Changes to a nanobody designed against a CopG domain protein

The target was a ribbon-helix-helix CopG domain-containing protein from Verrucomicrobiota.

Target sequence: MTEHEQLVQLCVGLGSPQAQAEIMAKQLAKRVDQLAATRGISRVEAMRHLLEVLVKGRMGEGPDGSGAQ

Starting nanobody, numbered sequentially along the chain: QLQLVESGGGLVQPGGSLRLSCEASGFTSSDSNDYWYRQAPGKQRELVAFILPDGFTMYADSVKGRFTISRDNAKNTVYLQMNSLRPEDTAIYYCAKSVRRGGETENYWGKGTPVTVSS

Backbone model:
């Protein structure tokens, strides 16, 4: 699975329609580059950090405010 | 128990602006992901914008450049400034918050605030 495909799946999991998830994935890849450069860490480490924050913050379905997660 | 209450929705003409607020009551933390979602009648709920604890923001392409998410930790409030509104922005808007507490992640949803963009 490519990095782009992984980021697209993350965005879909956050509730983005497929077409928007493709666009958002490109923005996230740029964020990974920024994190790596700013913090002086490898791209692999920056990606792991970003995924950890977003995966742990993933929202489930729950229009009545519970999220049931 | 954390509760989220949205406000600021209503009826507005195309080209108009609204500012939605999501006030958190109860225990809160600055270590949270904050989200705005919307759901139009007959459609699936979709992500509109989010803001991460470090202040990184992201937007759905359909609202980018028109909507701005922001957060005021002193007021425990998250905002969505919506400018240049279009009829296709008509939906119920929900705020959501994912909070890390004691090694666990807790997810909360507001009840929604309706926004109608119509002549």
């Amino acid at each position: 699975m490519t990095e782009h495909e992984q980021l697209v799946q993350l965005c879909v999991g956050l509730g983005s329609p497929q077409a928007q998830a493709e666009i958002m994935a490109k923005q996230l890849a740029k964020r990974v580059d920024q994190l790596a450069a700013t913090r002086g860490i490898s791209r692999v480490e920056a990606m792991r950090h970003l995924l950890e924050v977003l995966v742990k913050g993933r929202m489930g379905e729950g229009p009545d405010g519970s999220g049931a997660q | 128990q954390l509760q989220l209450v949205e406000s600021g929705g209503g009826l507005v003409q195309p080209g108009g602006s609204l500012r939605l607020s999501c006030e958190a009551s109860g225990f809160t933390s600055s270590d949270s992901n904050d989200y705005w979602y919307r759901q139009a009648p007959g459609k699936q709920r979709e992500l509109v914008a989010f803001i991460l604890p470090d202040g990184f923001t992201m937007y759905a392409d359909s609202v980018k450049g028109r909507f701005t998410i922001s957060r005021d930790n002193a007021k425990n409030t998250v905002y969505l400034q919506m400018n240049s509104l279009r009829p296709e922005d008509t939906a119920i808007y929900y705020c959501a918050k994912s909070v890390r507490r004691g090694g666990e992640t807790e997810n909360y949803w507001g009840k929604g605030t309706p926004v109608t963009v119509s002549s």

All structures and changes in binding described here came from prediction, not measurement.

1. Thr105Glu changed a binder residue in the CDR3 loop that only grazed target Lys56. Predicted binding held about steady, and the starting design remained the baseline. The glutamate rested against Lys56, but bringing opposite charges together yielded no evident salt bridge.

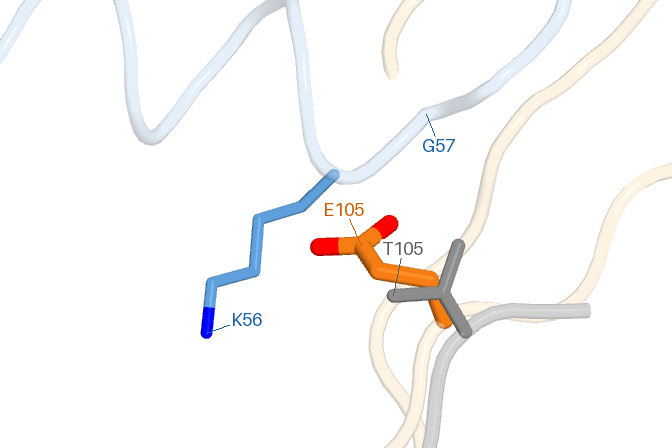
Thr105Glu near target Lys56 and Gly57, with the old side chain gray, the new one orange and target residues blue. Only one of the repeated predictions is pictured each time, with dashes for its possible hydrogen bonds; only those that persist from model to model count as bonds in the text.

2. Phe56Met replaced a CDR2 ring that lay against target Leu28 and Arg31. The mutant's modelled grip loosened greatly, and it was discarded. It could not be placed reliably on the target. Methionine is hydrophobic but flexible, and probably could not supply the flat surface that phenylalanine offered those side chains.

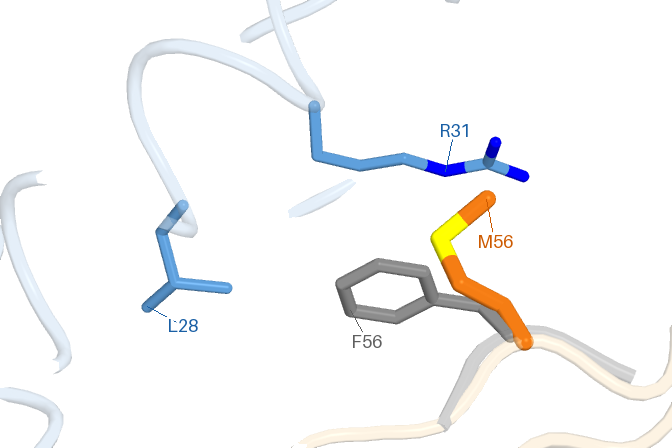
Phe56Met laid onto the earlier pose, with target Leu28 and Arg31.

3. Phe56His put a different ring in place of the same phenylalanine, beside target Leu28 and Arg31. With it, the binder was predicted to grip far worse, so Phe56 stayed. No dependable bound structure emerged. Histidine is smaller and more polar, which suggested that an aromatic ring alone was not enough.

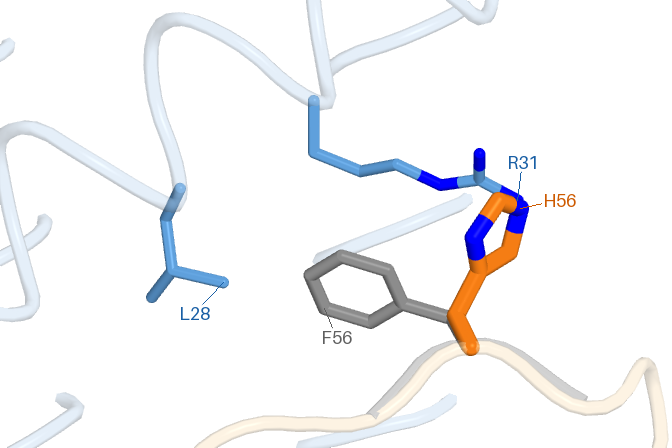
Phe56His laid onto the earlier pose, with target Leu28 and Arg31.

4. Tyr35Leu exchanged a CDR1 ring that contacted target Met59 for a branched aliphatic side chain. The computed verdict was probably a much worse binder, and the baseline stood. The mutant's position on the target was uncertain, so contacts gave no explanation. Methionine often sits favorably against aromatic rings, a pairing that leucine may have failed to replace.

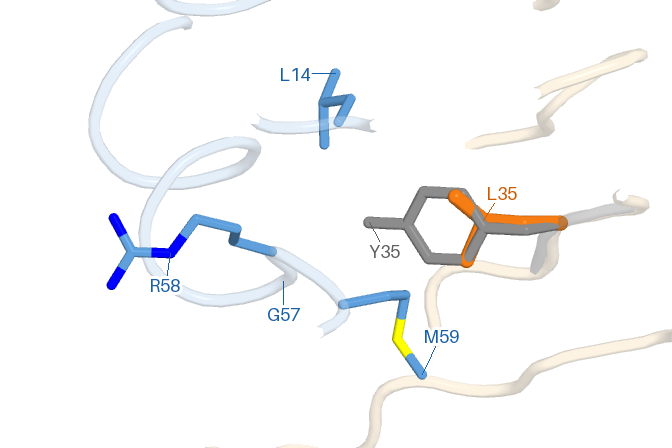
Tyr35Leu laid onto the earlier pose, near target Leu14 and Met59.

5. Met58Val shortened a CDR2 side chain that touched target Met24, Gln27 and Leu28. This seemed to leave predicted affinity higher, and the mutant became the baseline. Valine kept the same partners, while binder Leu47 gained contact with target Met24, and binder Phe50 with target Leu14 and Leu28. The compact side chain probably let its neighbors settle closer to the target's helices.

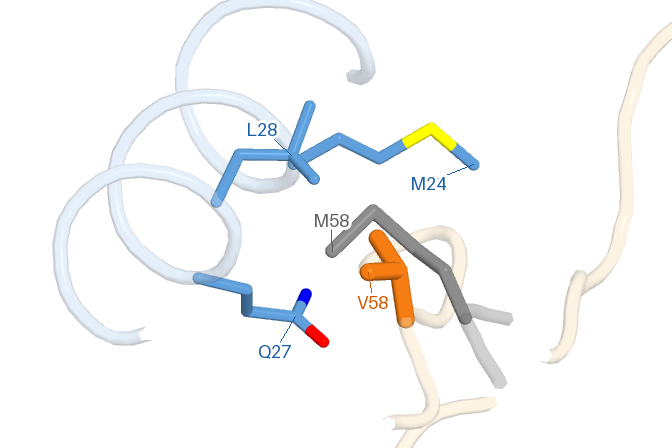
Met58Val with target Met24, Gln27 and Leu28.

6. Thr105Val swapped a hydroxyl for a methyl group on a binder residue that now lay against target Lys56 and Gly57. Binding stayed about level in the model, and the change was not kept. Valine touched the same residues, suggesting that the hydroxyl had contributed little.

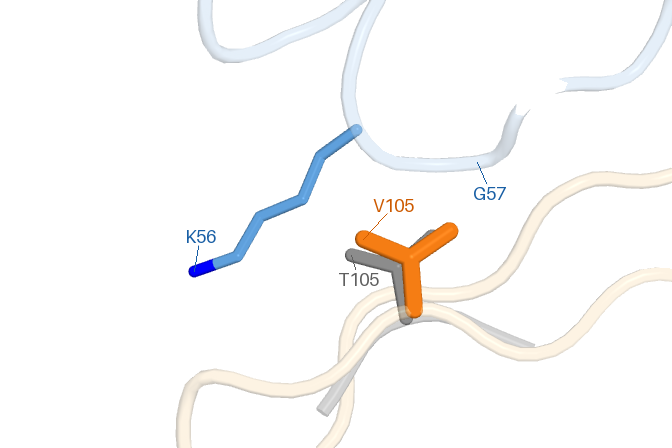
Thr105Val with target Lys56 and Gly57.

7. Phe56Lys introduced a positive charge where the binder's ring now met target Gln27, Arg31 and Gln34. The predicted grip slackened sharply, and the baseline was retained. No trustworthy arrangement of the complex was found. Lysine presumably gave up the ring's packing and may also have been repelled by target Arg31.

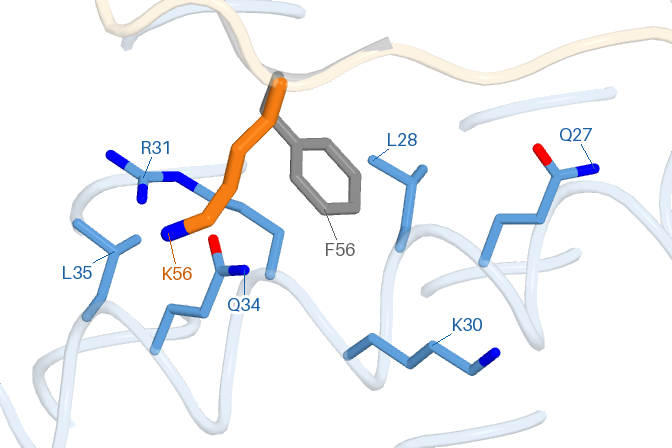
Phe56Lys laid onto the earlier pose, near target Gln27, Leu28, Arg31 and Gln34.

8. Ser98Arg lengthened a CDR3 residue that only brushed target Gly57 and Met59. With arginine, the binder was predicted to grip better, giving a baseline that carried Met58Val/Ser98Arg. Arg98 hydrogen-bonded to the target backbone at Val55, Gly57 and Arg58, and leaned on target Val55 and Met59. Binder Asn33 and Arg45 gained bonds to the backbone of target Leu54 and Glu61, respectively, although some packing elsewhere was lost. Arginine's reach and hydrogen-bond donors likely suited the exposed carbonyls of this target loop.

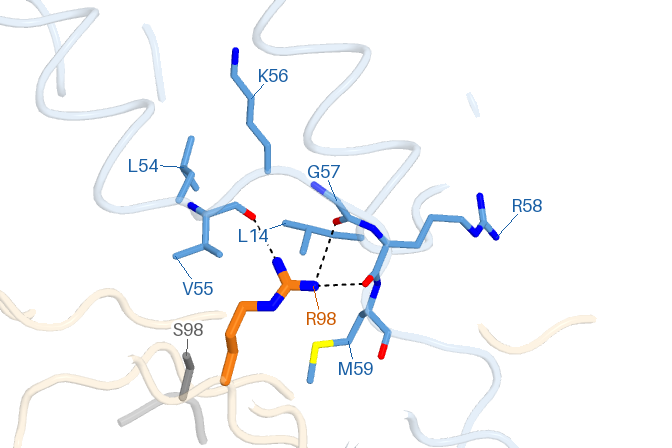
Ser98Arg with target Leu14 and the stretch from Leu54 to Met59.

9. Asn33Gln added a methylene to the CDR1 residue that bonded to the backbone of target Val53 and Leu54. The prediction marked it as probably a far poorer binder, and it was set aside. Glutamine still bonded to Val53 and also packed against it, but lost Leu54. Other losses included the bond from binder Arg45 to target Glu61. In this setting, the longer amide apparently fitted the backbone less well.

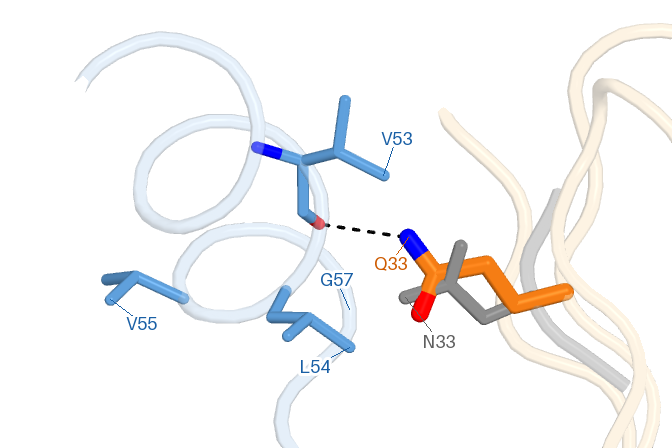
Asn33Gln with target Val53, Leu54, Val55 and Gly57.

10. Tyr108Thr removed a CDR3 ring that made only glancing contact with target Met59. Computed affinity appeared to end up much lower, so the tyrosine stayed. Threonine made no lasting target contact. Binder Arg98 gained packing, but the bonds from binder Asn33 to target Leu54 and from binder Arg45 to target Glu61 disappeared. The tyrosine's own contact did not explain so large an effect; it may have supported the shape of CDR3.

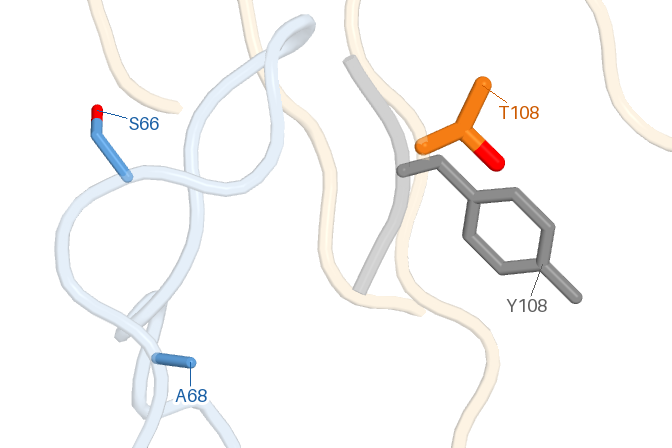
Tyr108Thr with target Ser66 and Ala68.

11. Phe50Tyr/Leu52Asp/Phe56Gly/Arg98Val altered CDR2 and CDR3 together. Binder Phe50 had touched target Leu14, Leu28 and Leu54, binder Leu52 had touched target Val53, and binder Phe56 had covered target Gln27, Leu28 and Arg31. Arg98 had bonded to the target loop. Modelled binding dropped steeply, and nothing was carried forward. No reliable complex emerged. Loss of hydrophobic surface was a plausible cause, but no single change could be blamed.

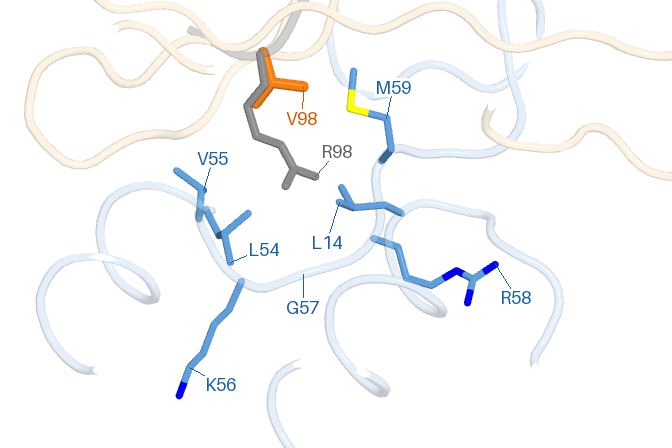
Arg98Val laid onto the earlier pose, with target Leu14 and Leu54 through Met59.

12. Val58Met restored the binder's original residue where valine contacted target Met24, Gln27 and Leu28. The predicted grip weakened greatly, and valine was kept. Methionine reached the same residues, but binder Phe50 lost target Leu14 and Leu28, and binder Asn33 lost its bond to target Leu54. The effect on Phe50 mirrored mutant 5, supporting the idea that bulk here hindered a neighbor's packing.

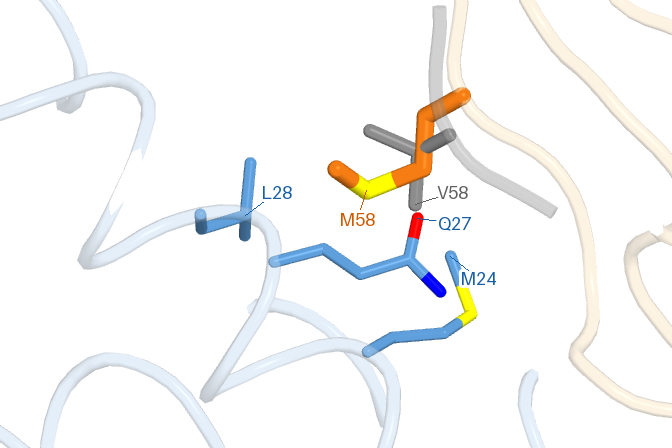
Val58Met with target Met24, Gln27 and Leu28.

13. Pro53Trp placed a large ring at a CDR2 position that touched target Val53. With it, the binder gripped worse in the prediction, and the baseline stood. Tryptophan kept that contact and reached target Arg58, which also formed a salt bridge with binder Asp31. However, the binder shifted, separating its Tyr35 from target Met59 and breaking bonds to the backbone of target Leu54 and Glu61. The new contacts probably did not repay those losses.

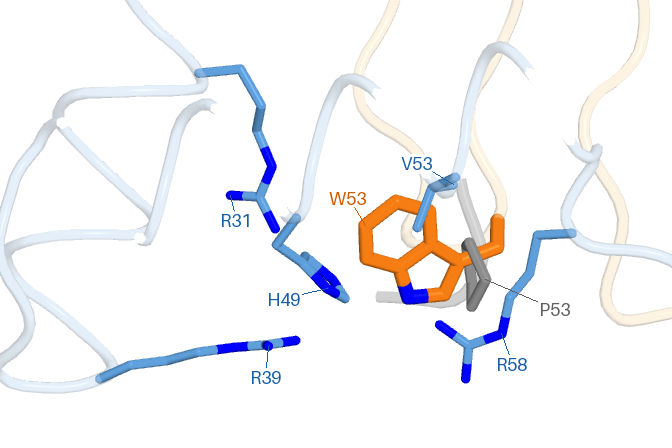
Pro53Trp with target Arg31, Arg39, His49, Val53 and Arg58.

14. Val58Ala/Arg98Val/Thr105Val/Glu106Thr trimmed the binder's valine beside target Met24, Gln27 and Leu28 and removed its loop-binding arginine. Binder Thr105 had touched target Val55, while binder Glu106 had no stable partner on the target. The model pointed to a much weaker binder, which was dropped. Ala58 reached only target Gln27, and Val98 touched target Gly57 and Met59 without hydrogen bonds. Val105 moved to target Lys56, and Thr106 stayed unengaged. The losses at 58 and 98 were likely contributors, though neither was isolated.

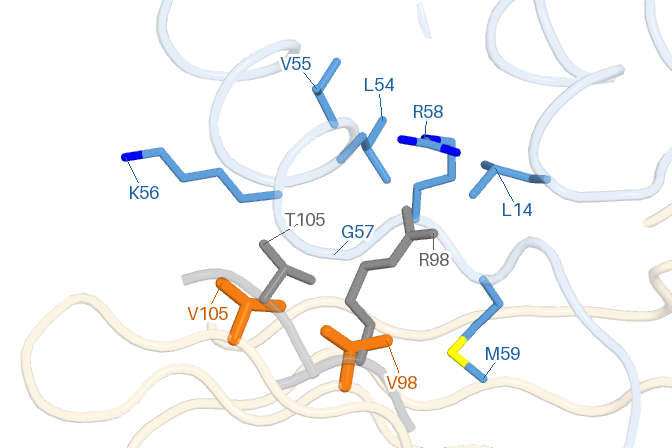
Arg98Val and Thr105Val with target Leu14 and Leu54 through Met59.

15. Thr105Leu enlarged the binder side chain resting on target Val55. It seemed to leave predicted affinity far lower, so threonine remained. Leucine still touched Val55, but binder Arg45 lost its bond to target Glu61, and binder Lys64 came near the like-charged target Lys30. The local contact did not explain the drop. Glutamate and valine had been tolerated here in earlier baselines, so leucine's branched bulk may have fitted poorly in a loop containing Arg98.

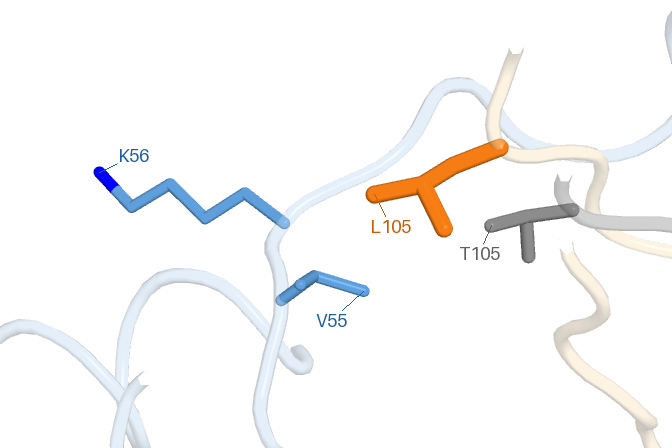
Thr105Leu with target Val55 and Lys56.

16. Val58Ala/Arg98Glu/Glu104Ile/Thr105Val changed the binder's valine on the target's Met24 to Leu28 patch, its arginine on the target loop, a glutamate with no steady contact, and its threonine on target Val55. Binding fell heavily according to the model, and the baseline was unchanged. Ala58 again met only target Gln27. Glu98 touched target Gly57 and Met59 but bonded only to the Gly57 backbone. Ile104 found no partner, and Val105 touched target Lys56. Thinner packing and reduced hydrogen bonding may have acted together.

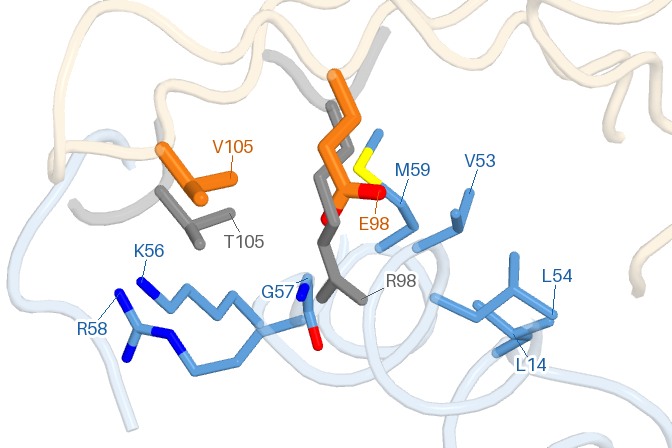
Arg98Glu and Thr105Val near target Lys56, Gly57, Arg58 and Met59.

17. Tyr35Phe/Pro53Leu/Val58Ile/Arg98Gly involved every CDR. Binder Tyr35 had contacted target Leu14 and Met59, and binder Pro53 had contacted target Val53. Val58 had sat on the target's Met24 to Leu28 patch, and Arg98 had held its loop. The computed grip became far looser, and the mutant was not kept. Its placement was too uncertain to give contacts. Glycine would have removed arginine's side-chain bonds and might have made CDR3 more flexible, but the changes could not be separated.

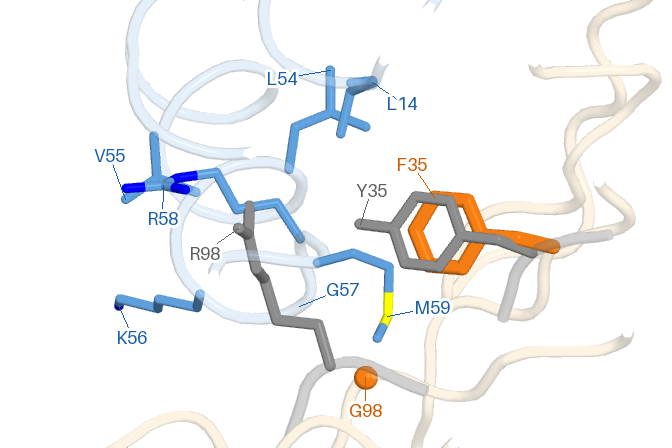
Arg98Gly and Tyr35Phe laid onto the earlier pose, with target Leu14 and Leu54 through Met59.

18. Asn33Gln/Arg98Ser/Thr105Val/Glu106Asp replaced binder Asn33, bonded to the backbone of target Val53 and Leu54, and binder Arg98, bonded to that of target Val55, Gly57 and Arg58. Binder Thr105 had touched target Val55, and binder Glu106 had no steady contact. With these changes, the binder was predicted to grip better, and it became the baseline. Gln33 bonded to the backbone of target Val55, around which binder Gln33, Pro53, Ser98 and Val105 all packed. Asp106 remained unengaged. Binder Leu52 gained target Leu28, while binder Tyr37 and Leu47 lost packing against target Leu14. Asn33Gln alone had been very unfavorable, and Ser98 had earlier been inferior to arginine, so the gain probably depended on a joint rearrangement around target Val55.

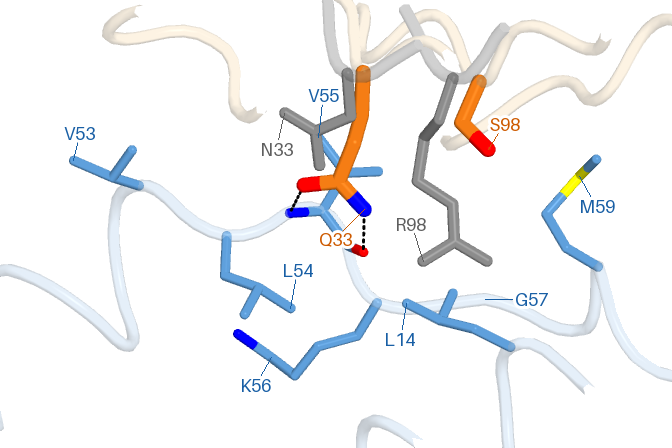
Arg98Ser and Asn33Gln near target Val53, Leu54, Val55, Gly57 and Met59.

Mutant 18 was the best design overall, with predicted binding far better than at the start. It carried Asn33Gln/Met58Val/Thr105Val/Glu106Asp, position 98 having returned to serine.

Final sequence: QLQLVESGGGLVQPGGSLRLSCEASGFTSSDSQDYWYRQAPGKQRELVAFILPDGFTVYADSVKGRFTISRDNAKNTVYLQMNSLRPEDTAIYYCAKSVRRGGEVDNYWGKGTPVTVSS

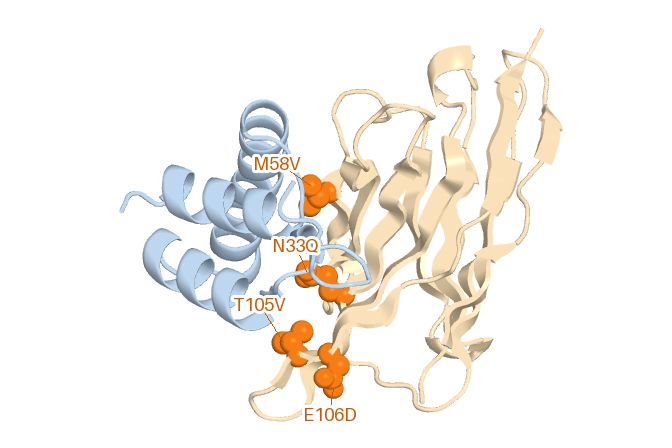
The final complex, with the target pale blue, the binder pale orange and side chains that differ from the start as orange spheres.

Against the target helix bearing Met24, Gln27, Leu28 and Arg31, the predictions favored a large nonpolar ring at binder position 56 and a compact valine at 58. Nearby, binder Asp54 formed a salt bridge with target Arg31. Around target Leu14 and Met59, the favored design presented aromatic side chains through its Tyr35, Tyr37, Phe50 and Trp109.

Along the target stretch from Glu52 to Arg58, the predictions favored hydrogen-bond donors that could reach the backbone, together with packing around Val55. Binder Asn33 with Arg98 offered one arrangement. The preferred one combined binder Gln33 with small side chains at 98 and 105, while binder Arg100 bonded to the backbone of target Glu52, Val53 and Leu54. These binder positions were best judged as a group.

The predictions argued against methionine, histidine or lysine at binder position 56, methionine at 58, leucine at 35 and tryptophan at 53. At least alongside Arg98, they also disfavored leucine at 105 and threonine in place of Tyr108, even though that tyrosine hardly met the target.